An exposed helix tyrosine is the most distinctive feature of this site, which lies on the lipoprotein SmpA/OmlA domain-containing protein from Acetobacter. The binder is a nanobody, and in the starting model its third loop (CDR3) sets a proline and an arginine against that aromatic ring.

Target sequence: MTHRKLLLLVSMLSLAACQVPTAKERRQLDSMIGKQAVDVVRTYGVPTREFVSGNHTFLSYINQQTDYSMMPMSGWGGTGTAYTYTCQTNFELVNGVVSAWTMRGDGC

Starting binder sequence: EVQLQASGGGLVQAGGSLRLSCAASRSLDDFIRLGWYRQAPGKQRELVASIRDDGKTRYPDSVKGRFAISRDNAENTVYLQMNSLKPEDTAVYYCNTRIGPGRDFWGQGTQVTVSS

This is the structural model for those sequences.
């Protein structure tokens, strides 16, 4: 095995990085750390889902859009599934204070 | 609150060009993503072009190479340049913005009609 082969594989794997969130959005989400639940809701509105377990609260913001014009099934350019763009942003609160966030999806 | 005003639609011959404009009520620097979508009669709405705050663009294969999204921060306006137009590009075109999680805003549509 050579040094150069390993470097090429790493380069190929990094080409698909989606960079979600952007640096700007990352700074906005980071600024919520240390804030309270009311501040999250005041900033982003009522979450799509809320889950509470003990002193942990999870606030989820889920946006989905389904594009049937790209559906791969039928005689019109498709084969059976609609294409869905999804963005999910989660805030985790511990004792009512934001401790972490995650964001993922191809609809961000 | 964000208000978006899409304009520039009209009737154009196949092979022609058209530029759509979307004026925003706030600085474009407030937005994470700006985009154009279209909806033809009897079809679902589809993405046409988007641009992120870092400048990264996205186009579906159906318009790639023919359409270009751009922005003018001084005018708070997003543009869609449409070249080599085809009758299948006929649709109502909408602009959209995202400020953050759960904060998407849509403009009124502008009709584009491409005659053969």
């Amino acid at each position: 095995m050579t040094h150069r082969k390993l470097l090429l594989l790493v380069s190929m794997l990094s080409l698909a990085a989606c960079q979600v969130p952007t640096a700007k959005e990352r700074r906005q989400l980071d600024s919520m750390i240390g804030k309270q639940a009311v501040d999250v809701v005041r900033t982003y509105g009522v979450p799509t889902r809320e889950f509470v377990s003990g002193n942990h609260t999870f606030l989820s913001y889920i946006n989905q859009q389904t594009d049937y014009s790209m559906m791969p099934m039928s005689g019109w350019g498709g084969t059976g599934t609609a294409y869905t763009y999804t963005c999910q942003t989660n805030f985790e609160l511990v004792n009512g204070v934001v401790s972490a966030w995650t964001m993922r999806g191809d609809g961000c | 609150e964000v208000q978006l005003q899409a304009s520039g639609g009209g009737l154009v011959q196949a092979g022609g060009s058209l530029r759509l404009s979307c004026a925003a009520s706030r600085s474009l620097d407030d937005f994470i993503r700006l985009g154009w979508y279209r909806q033809a009669p009897g079809k679902q709405r589809e993405l046409v072009a988007s641009i992120r705050d870092d400048g990264k663009t996205r186009y579906p294969d159906s318009v790639k190479g023919r359409f270009a999204i751009s922005r003018d921060n001084a005018e708070n306006t997003v543009y869609l340049q449409m070249n080599s137009l085809k009758p299948e590009d006929t649709a109502v075109y909408y602009c959209n913005t995202r400020i953050g999680p759960g904060r998407d805003f849509w403009g009124q549509g502008t009709q584009v009609t491409v005659s053969s």

The tyrosine is the target's Y44, and the binder residues that meet it are P101 and R103. Both chains are numbered sequentially from their first residue. P101 also reaches the target's L29, Y61 and T89, while its CDR3 neighbors R98 and D104 form a salt bridge with E25 and a hydrogen bond to N63. The binder's first loop (CDR1) runs along the target's K24 and E25: D29 and F31 hydrogen-bond to K24 through their backbones, I32 lies against both residues, and R33 bonds to the backbone of G107. In the second loop (CDR2), D53 and D54 meet T22, with D53 also touching K24, and R58 reaches Y85 and the backbone of D106. On the framework, Q44 rests against Y68, while E46 sits uncomfortably near D67, a like charge.

Structures and outcomes alike are computed by a prediction model; no experiment has tested any of them.

**Step 1: P101R**

Introducing P101R is predicted to lower binding to the target, and by a large margin, so the starting design remains the best design so far. P101 sits in CDR3, where the proline touches L29, Y44, Y61 and T89 on the target. With arginine there, the model no longer settles on a reliable placement of the binder, so no new contacts can be read. A likely reason is that a long, charged side chain fits poorly where a compact, nonpolar one was in contact with largely nonpolar and aromatic neighbors.

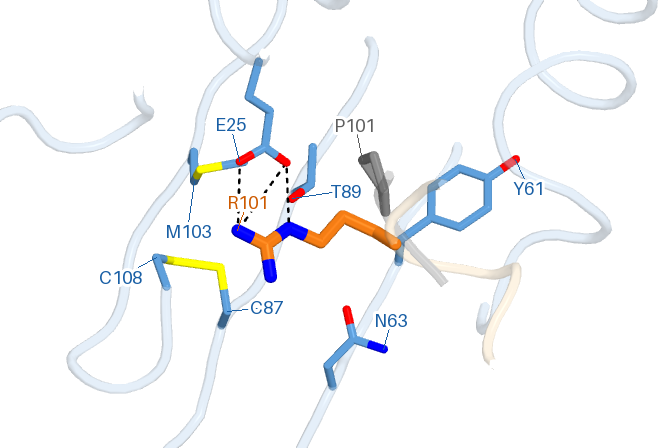
Close-up of P101R, with the old side chain gray, the new one orange and the target's residues, among them E25, Y61, N63 and T89, blue. Here and below, any dashes link polar atoms that lie close in one sampled model; the description keeps to bonds found in a majority of the models.

**Step 2: D53S**

The model suggests that D53S leaves affinity for the target lower than before, and the swap is dropped. D53, in CDR2, hydrogen-bonds to the target's T22 and lies against both T22 and K24. Serine keeps the hydrogen bond and the contact with K24 but no longer rests against T22. Elsewhere, the backbone of I99 gains a hydrogen bond to Q28, which does not make up the difference. The loss plausibly reflects the missing negative charge, which suits the positively charged K24.

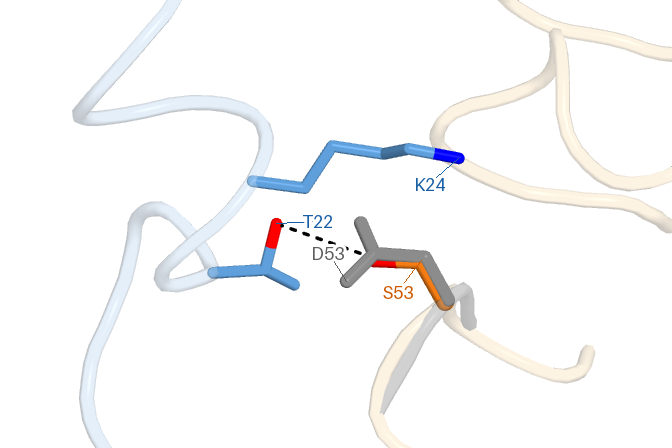
Close-up of D53S beside the target's T22 and K24.

**Step 3: F31T**

Bottom line on F31T: predicted binding is unaffected, and the best design so far does not change. F31 belongs to CDR1 and meets the target through its backbone, which hydrogen-bonds to K24. Threonine leaves only marginal contact with K24, and that bond is gone. Since the phenylalanine ring has no listed contact of its own, there is probably little side-chain binding to lose here.

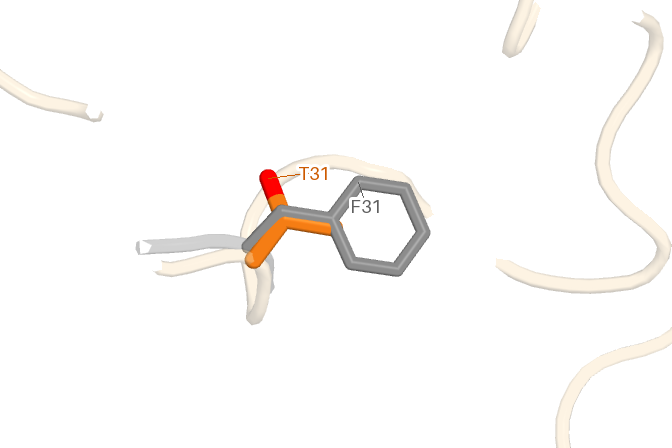
Close-up of F31T, where no target residue is close enough to be drawn.

**Step 4: I32S**

In this binder, I32S is predicted to reduce binding, so isoleucine stays. I32, also in CDR1, lies against the target's K24 and E25. Serine still touches E25 but not K24. In CDR3, R98 trades its salt bridge with E25 for a contact with N63. A small polar side chain offers less nonpolar surface than isoleucine, which may account for the loss, though the change at R98 could contribute.

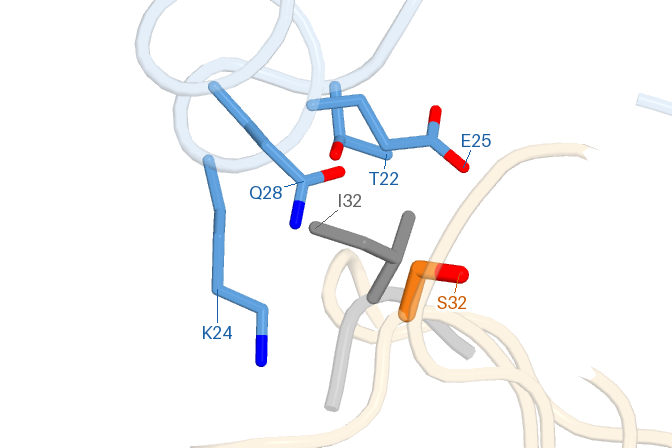
Close-up of I32S near the target's T22, K24, E25 and Q28.

**Step 5: P101L**

P101L returns to the CDR3 proline, and its predicted consequence for complex formation with the target is a loss. The best design so far keeps P101. Leucine still rests against Y44, Y61 and T89, and it exchanges L29 for F91. At the same time, the backbone bond from F31 to K24 and the salt bridge from R98 to E25 disappear. Leucine is nonpolar too, so greasiness alone does not seem to be enough; proline's compact, rigid shape may matter as well.

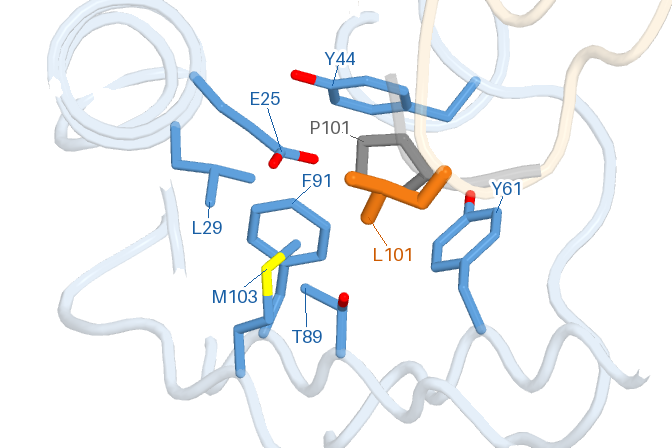
Close-up of P101L among the target's L29, Y44, Y61, T89 and F91.

**Step 6: I32R**

I32R is a predicted loss for binding, and it is not carried forward. Where isoleucine touches K24 and E25, arginine touches only E25, though it adds a salt bridge to that residue. R98 gives up its own salt bridge with E25, turning instead to N63 and the backbone of G107, and F31 loses its backbone bond to K24. The new charge pair thus comes as an old one goes. As with serine, the swap removes a nonpolar side chain, which is the simplest shared explanation.

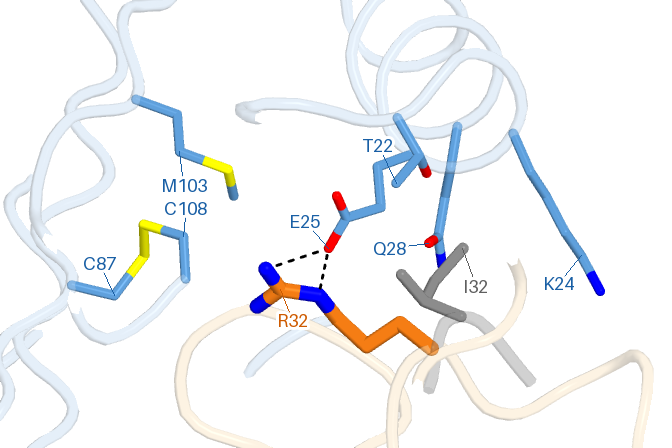
Close-up of I32R with the target's K24, E25, Q28 and M103 among the residues drawn.

**Step 7: D54P**

Introducing D54P is predicted to leave binding to the target intact, neither better nor worse, so the best design so far stands. D54 is a CDR2 residue that rests against T22. Proline has no steady contact with the target, and the whole binder shifts. R52 gains a salt bridge with E25, R98 touches N63, and Q44 moves from Y68 to Y83. R33 loses its bond to the backbone of G107, while E46 escapes its like-charged neighbor D67. The gains and losses may simply offset one another.

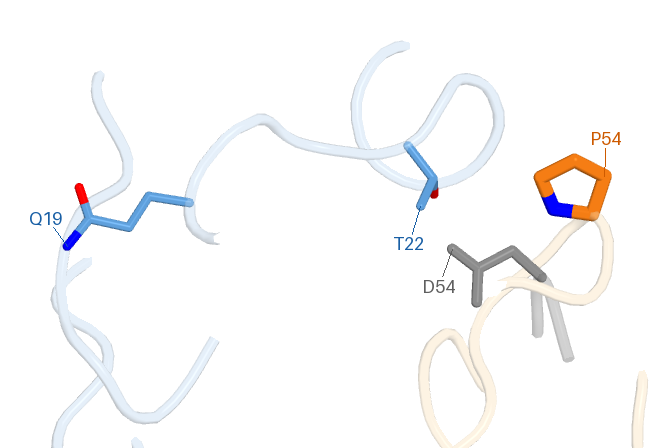
Close-up of D54P beside the target's Q19 and T22.

**Step 8: D30N**

The model suggests that D30N leaves affinity for the target where it was, and the swap is not adopted. D30 lies in CDR1 and makes only marginal contact with K24. Asparagine is almost the same size but uncharged, and its contact is equally slight, now grazing Q28 as well. A side chain that does so little at the interface probably has little to lose.

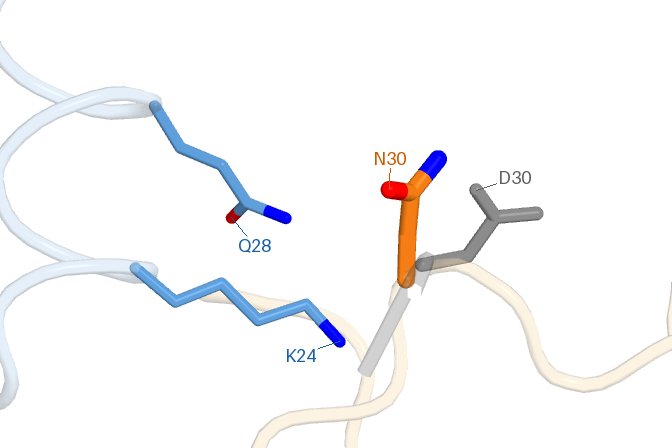
Close-up of D30N near the target's K24 and Q28.

**Step 9: D53N**

Bottom line on D53N: poorer predicted binding, so the aspartate remains in CDR2. Asparagine keeps the hydrogen bond to T22 and still lies against it, but it loses touch with K24. The backbone bond from F31 to K24 goes too. Asparagine closely matches aspartate in size but lacks its charge, which again points to the negative charge near K24 as the likely asset.

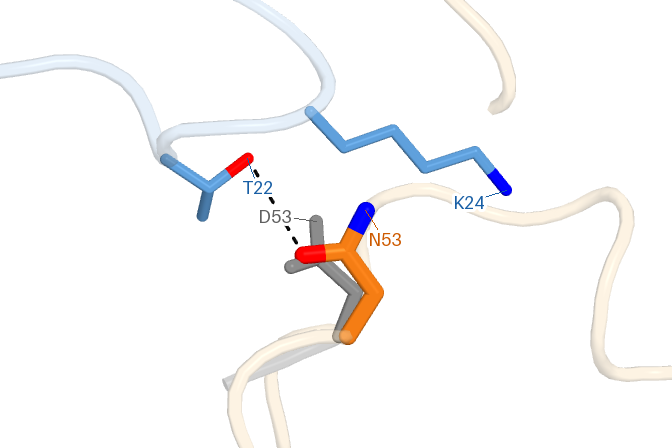
Close-up of D53N beside the target's T22 and K24.

**Step 10: P101V**

In this binder, P101V is predicted to reduce binding, and proline holds its place in CDR3. Valine keeps contact with Y44, Y61 and T89 but not with L29. Bonds elsewhere also go: F31 to K24, R33 to the backbone of G107, and the salt bridge between R98 and E25. Valine is compact and nonpolar, yet it lacks proline's ring, so the rigidity that proline lends the loop may be what is missed.

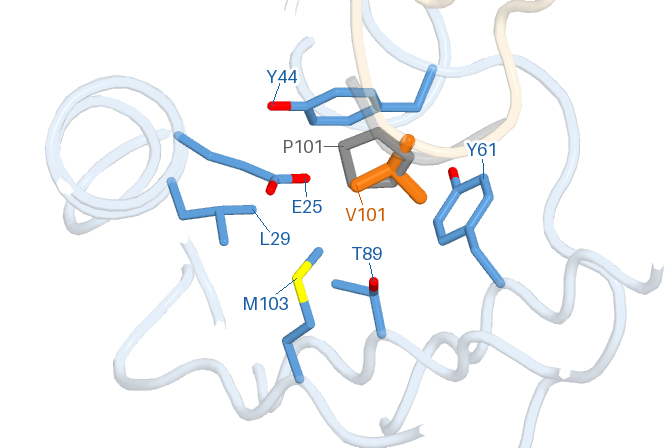
Close-up of P101V among the target's L29, Y44, Y61 and T89.

**Step 11: D54M**

D54M has a predicted consequence for complex formation with the target: a loss. It is set aside. In CDR2, methionine lies against T22 just as D54 does, so the direct contact does not explain the result. Further off, I32 loses touch with K24, and R98 exchanges its salt bridge with E25 for a bond to the backbone of G107. Whether those changes cause the drop is unclear.

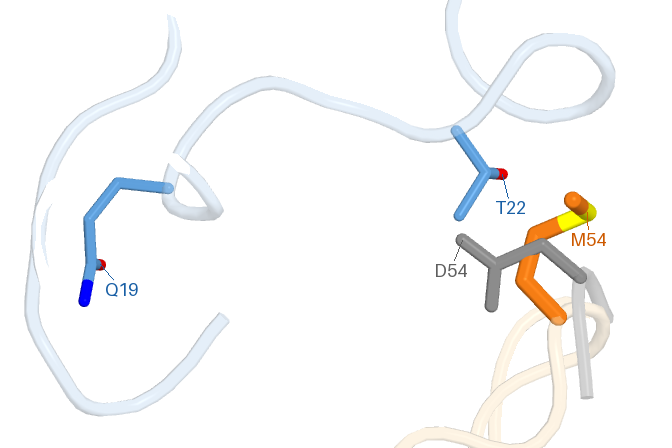
Close-up of D54M beside the target's Q19 and T22.

**Step 12: D29Y**

D29Y is predicted to be binding-neutral, and the best design so far is unchanged. D29, in CDR1, meets K24 through a backbone hydrogen bond, and the tyrosine variant makes the same bond. Because the backbone does the work, the side chain can probably change from small and charged to large and aromatic at little cost.

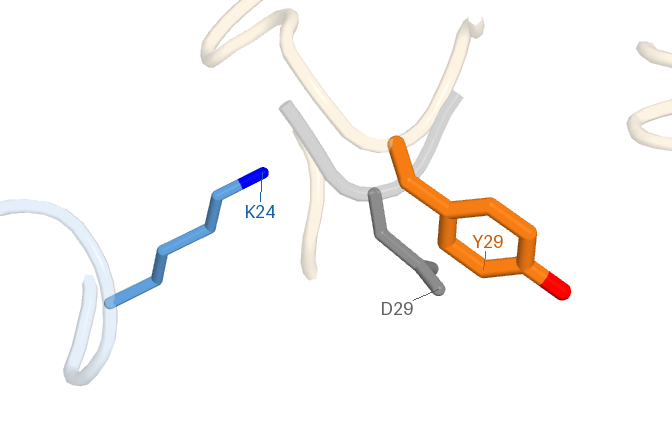
Close-up of D29Y beside the target's K24.

**Step 13: G102Y**

Introducing G102Y is predicted to lower binding to the target, so the glycine stays. G102 is in CDR3 and only grazes Y44, Y61 and N63. Tyrosine makes fuller contact with Y61 and I62, and new hydrogen bonds appear from Q44 to Y68, R98 to N63 and R103 to the backbone of R42. Against these, F31 loses its bond to K24, R98 its salt bridge with E25, and P101 its contact with L29. The bulky ring may gain its own contacts by disturbing those of its neighbors.

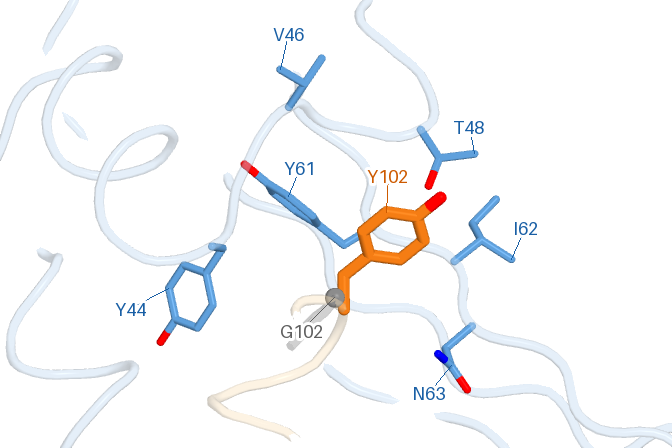
Close-up of G102Y with the target's Y44, Y61, I62 and N63 among the residues drawn.

**Step 14: D53H**

The model suggests that D53H leaves affinity for the target far lower than before, and D53 is retained in CDR2. The aspartate's bond to T22 and its contacts with T22 and K24 cannot be compared with anything new, because the model finds no dependable placement for the histidine variant. Histidine is bulkier and carries no negative charge, so it probably suits the neighborhood of K24 poorly.

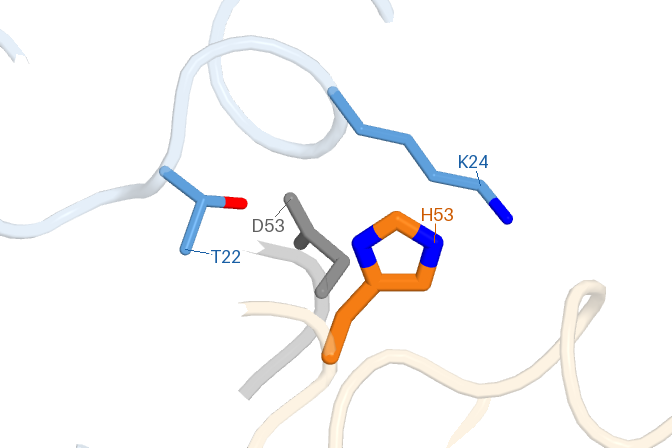
Close-up of D53H beside the target's T22 and K24.

**Step 15: R98M**

Bottom line on R98M: improved predicted binding, and this version becomes the best design so far. R98, in CDR3, forms a salt bridge with the target's E25. Methionine gives that up and makes only slight contact with N63, while I32 loses touch with K24. The listed contacts therefore do not explain the gain. One possibility is that arginine pays a cost for shedding water that its salt bridge does not repay, a cost uncharged methionine largely avoids.

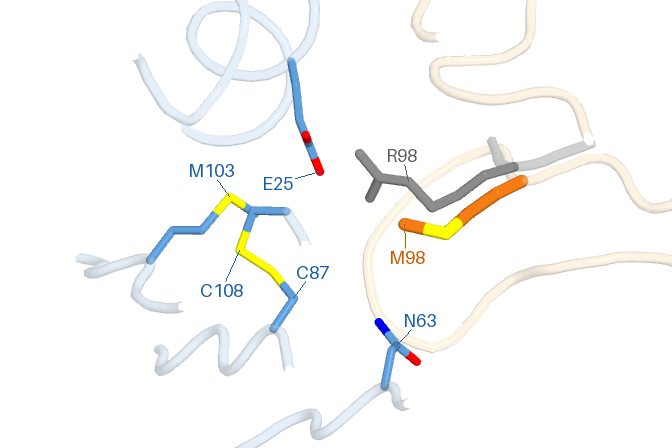
Close-up of R98M with the target's E25, N63, C87 and M103 among the residues drawn.

**Step 16: D53G**

In this binder, now carrying M98, D53G is predicted to reduce binding sharply, and it is rejected. D53 still bonds to T22 and touches T22 and K24 from CDR2. Glycine has no side chain to do either, and the model loses any trustworthy placement of the binder. The loss of both the charge and the side chain's reach is a reasonable explanation.

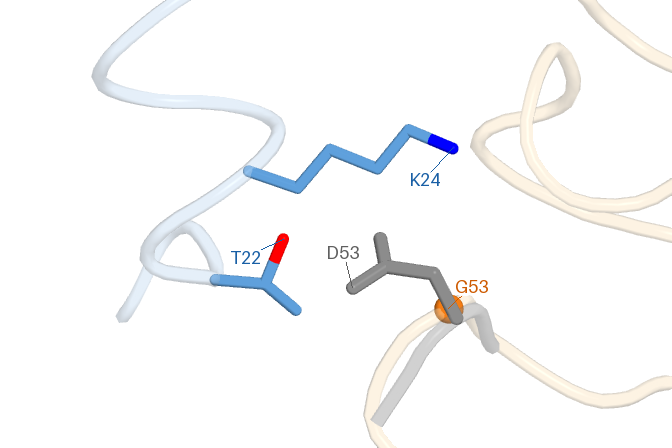
Close-up of D53G beside the target's T22 and K24.

**Step 17: R103T**

R103T changes the CDR3 arginine that lies against the helix tyrosine Y44, and its predicted consequence for complex formation with the target is a loss. The version with M98 and R103 stays in front. Threonine still touches Y44, so the contact is not abolished. It is shorter and uncharged, however, and probably covers less of the aromatic ring than a long, positively charged arginine can.

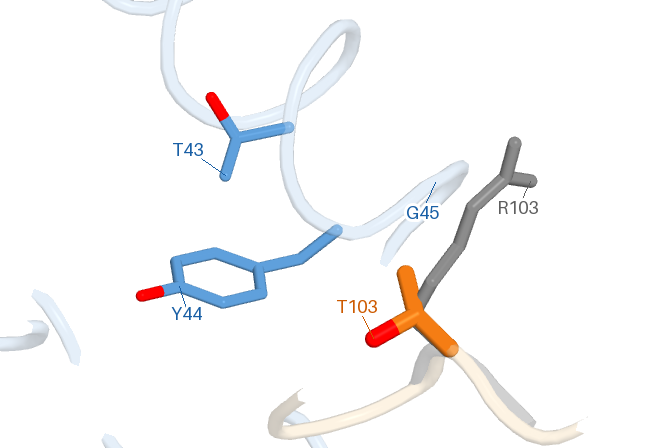
Close-up of R103T near the target's T43, Y44 and G45.

**Step 18: G100N**

G100N is a predicted gain for binding, and it joins M98 in the new best design. G100, in CDR3, only grazes Q28 and Y44. Asparagine's side chain hydrogen-bonds to the backbone of T43 and rests against Y44. Nearby, R33 gains a hydrogen bond and contact with Q65, and L47 also reaches Q65, while P101 gives up L29 and Y61. A small polar side chain that can both bond and touch the ring is a plausible source of the gain.

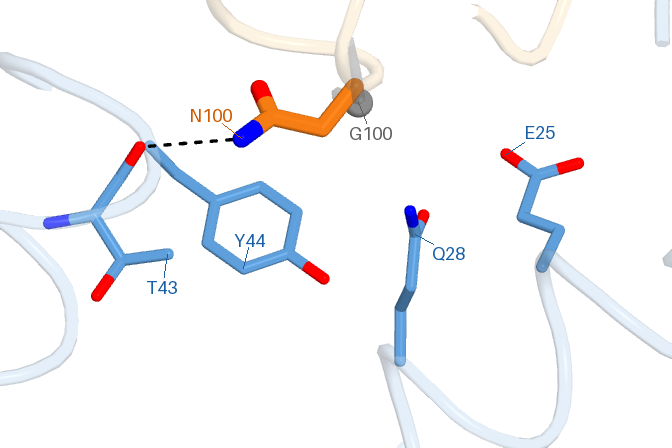
Close-up of G100N beside the target's E25, Q28, T43 and Y44.

**The final design**

The overall best design is the starting nanobody with R98M and G100N together. It is predicted to bind far better than the start, and its modelled interface is a confident one.

Final binder sequence: EVQLQASGGGLVQAGGSLRLSCAASRSLDDFIRLGWYRQAPGKQRELVASIRDDGKTRYPDSVKGRFAISRDNAENTVYLQMNSLKPEDTAVYYCNTMINPGRDFWGQGTQVTVSS

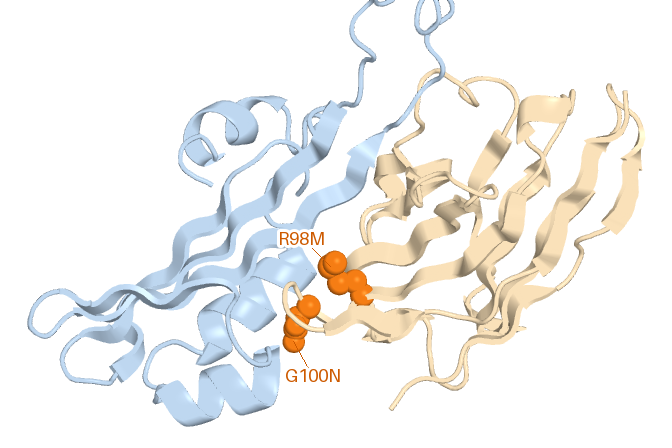
The whole final complex, with the target pale blue, the binder pale orange and the side chains that differ from the start, at positions 98 and 100, shown as orange spheres.

**What this target wants from a binder**

The predictions favor a CDR3 fitted closely to the target's Y44. Position 101 calls for proline: a charged replacement does worst, and other nonpolar residues also fall short. Position 103 favors arginine over the shorter threonine. Position 100 gains from asparagine, which adds a polar bond beside the ring, whereas a bulky tyrosine at 102 is best avoided. At 98, methionine outperforms an arginine that has a salt bridge, so a charge pair with E25 is not worth pursuing for its own sake.

Around K24, the predictions favor aspartate at 53. Every replacement tried there loses, including those that keep the bond to T22, so a negative charge looks valuable. Position 32 favors isoleucine over small polar or charged side chains. Positions 29, 30 and 31 tolerate the swaps tried, which makes them reasonable places to change for other reasons. Position 54 is less clear, since proline is neutral and methionine is worse, even though methionine keeps the contact with T22. E46 still sits near the like-charged D67, but no swap there has been tried.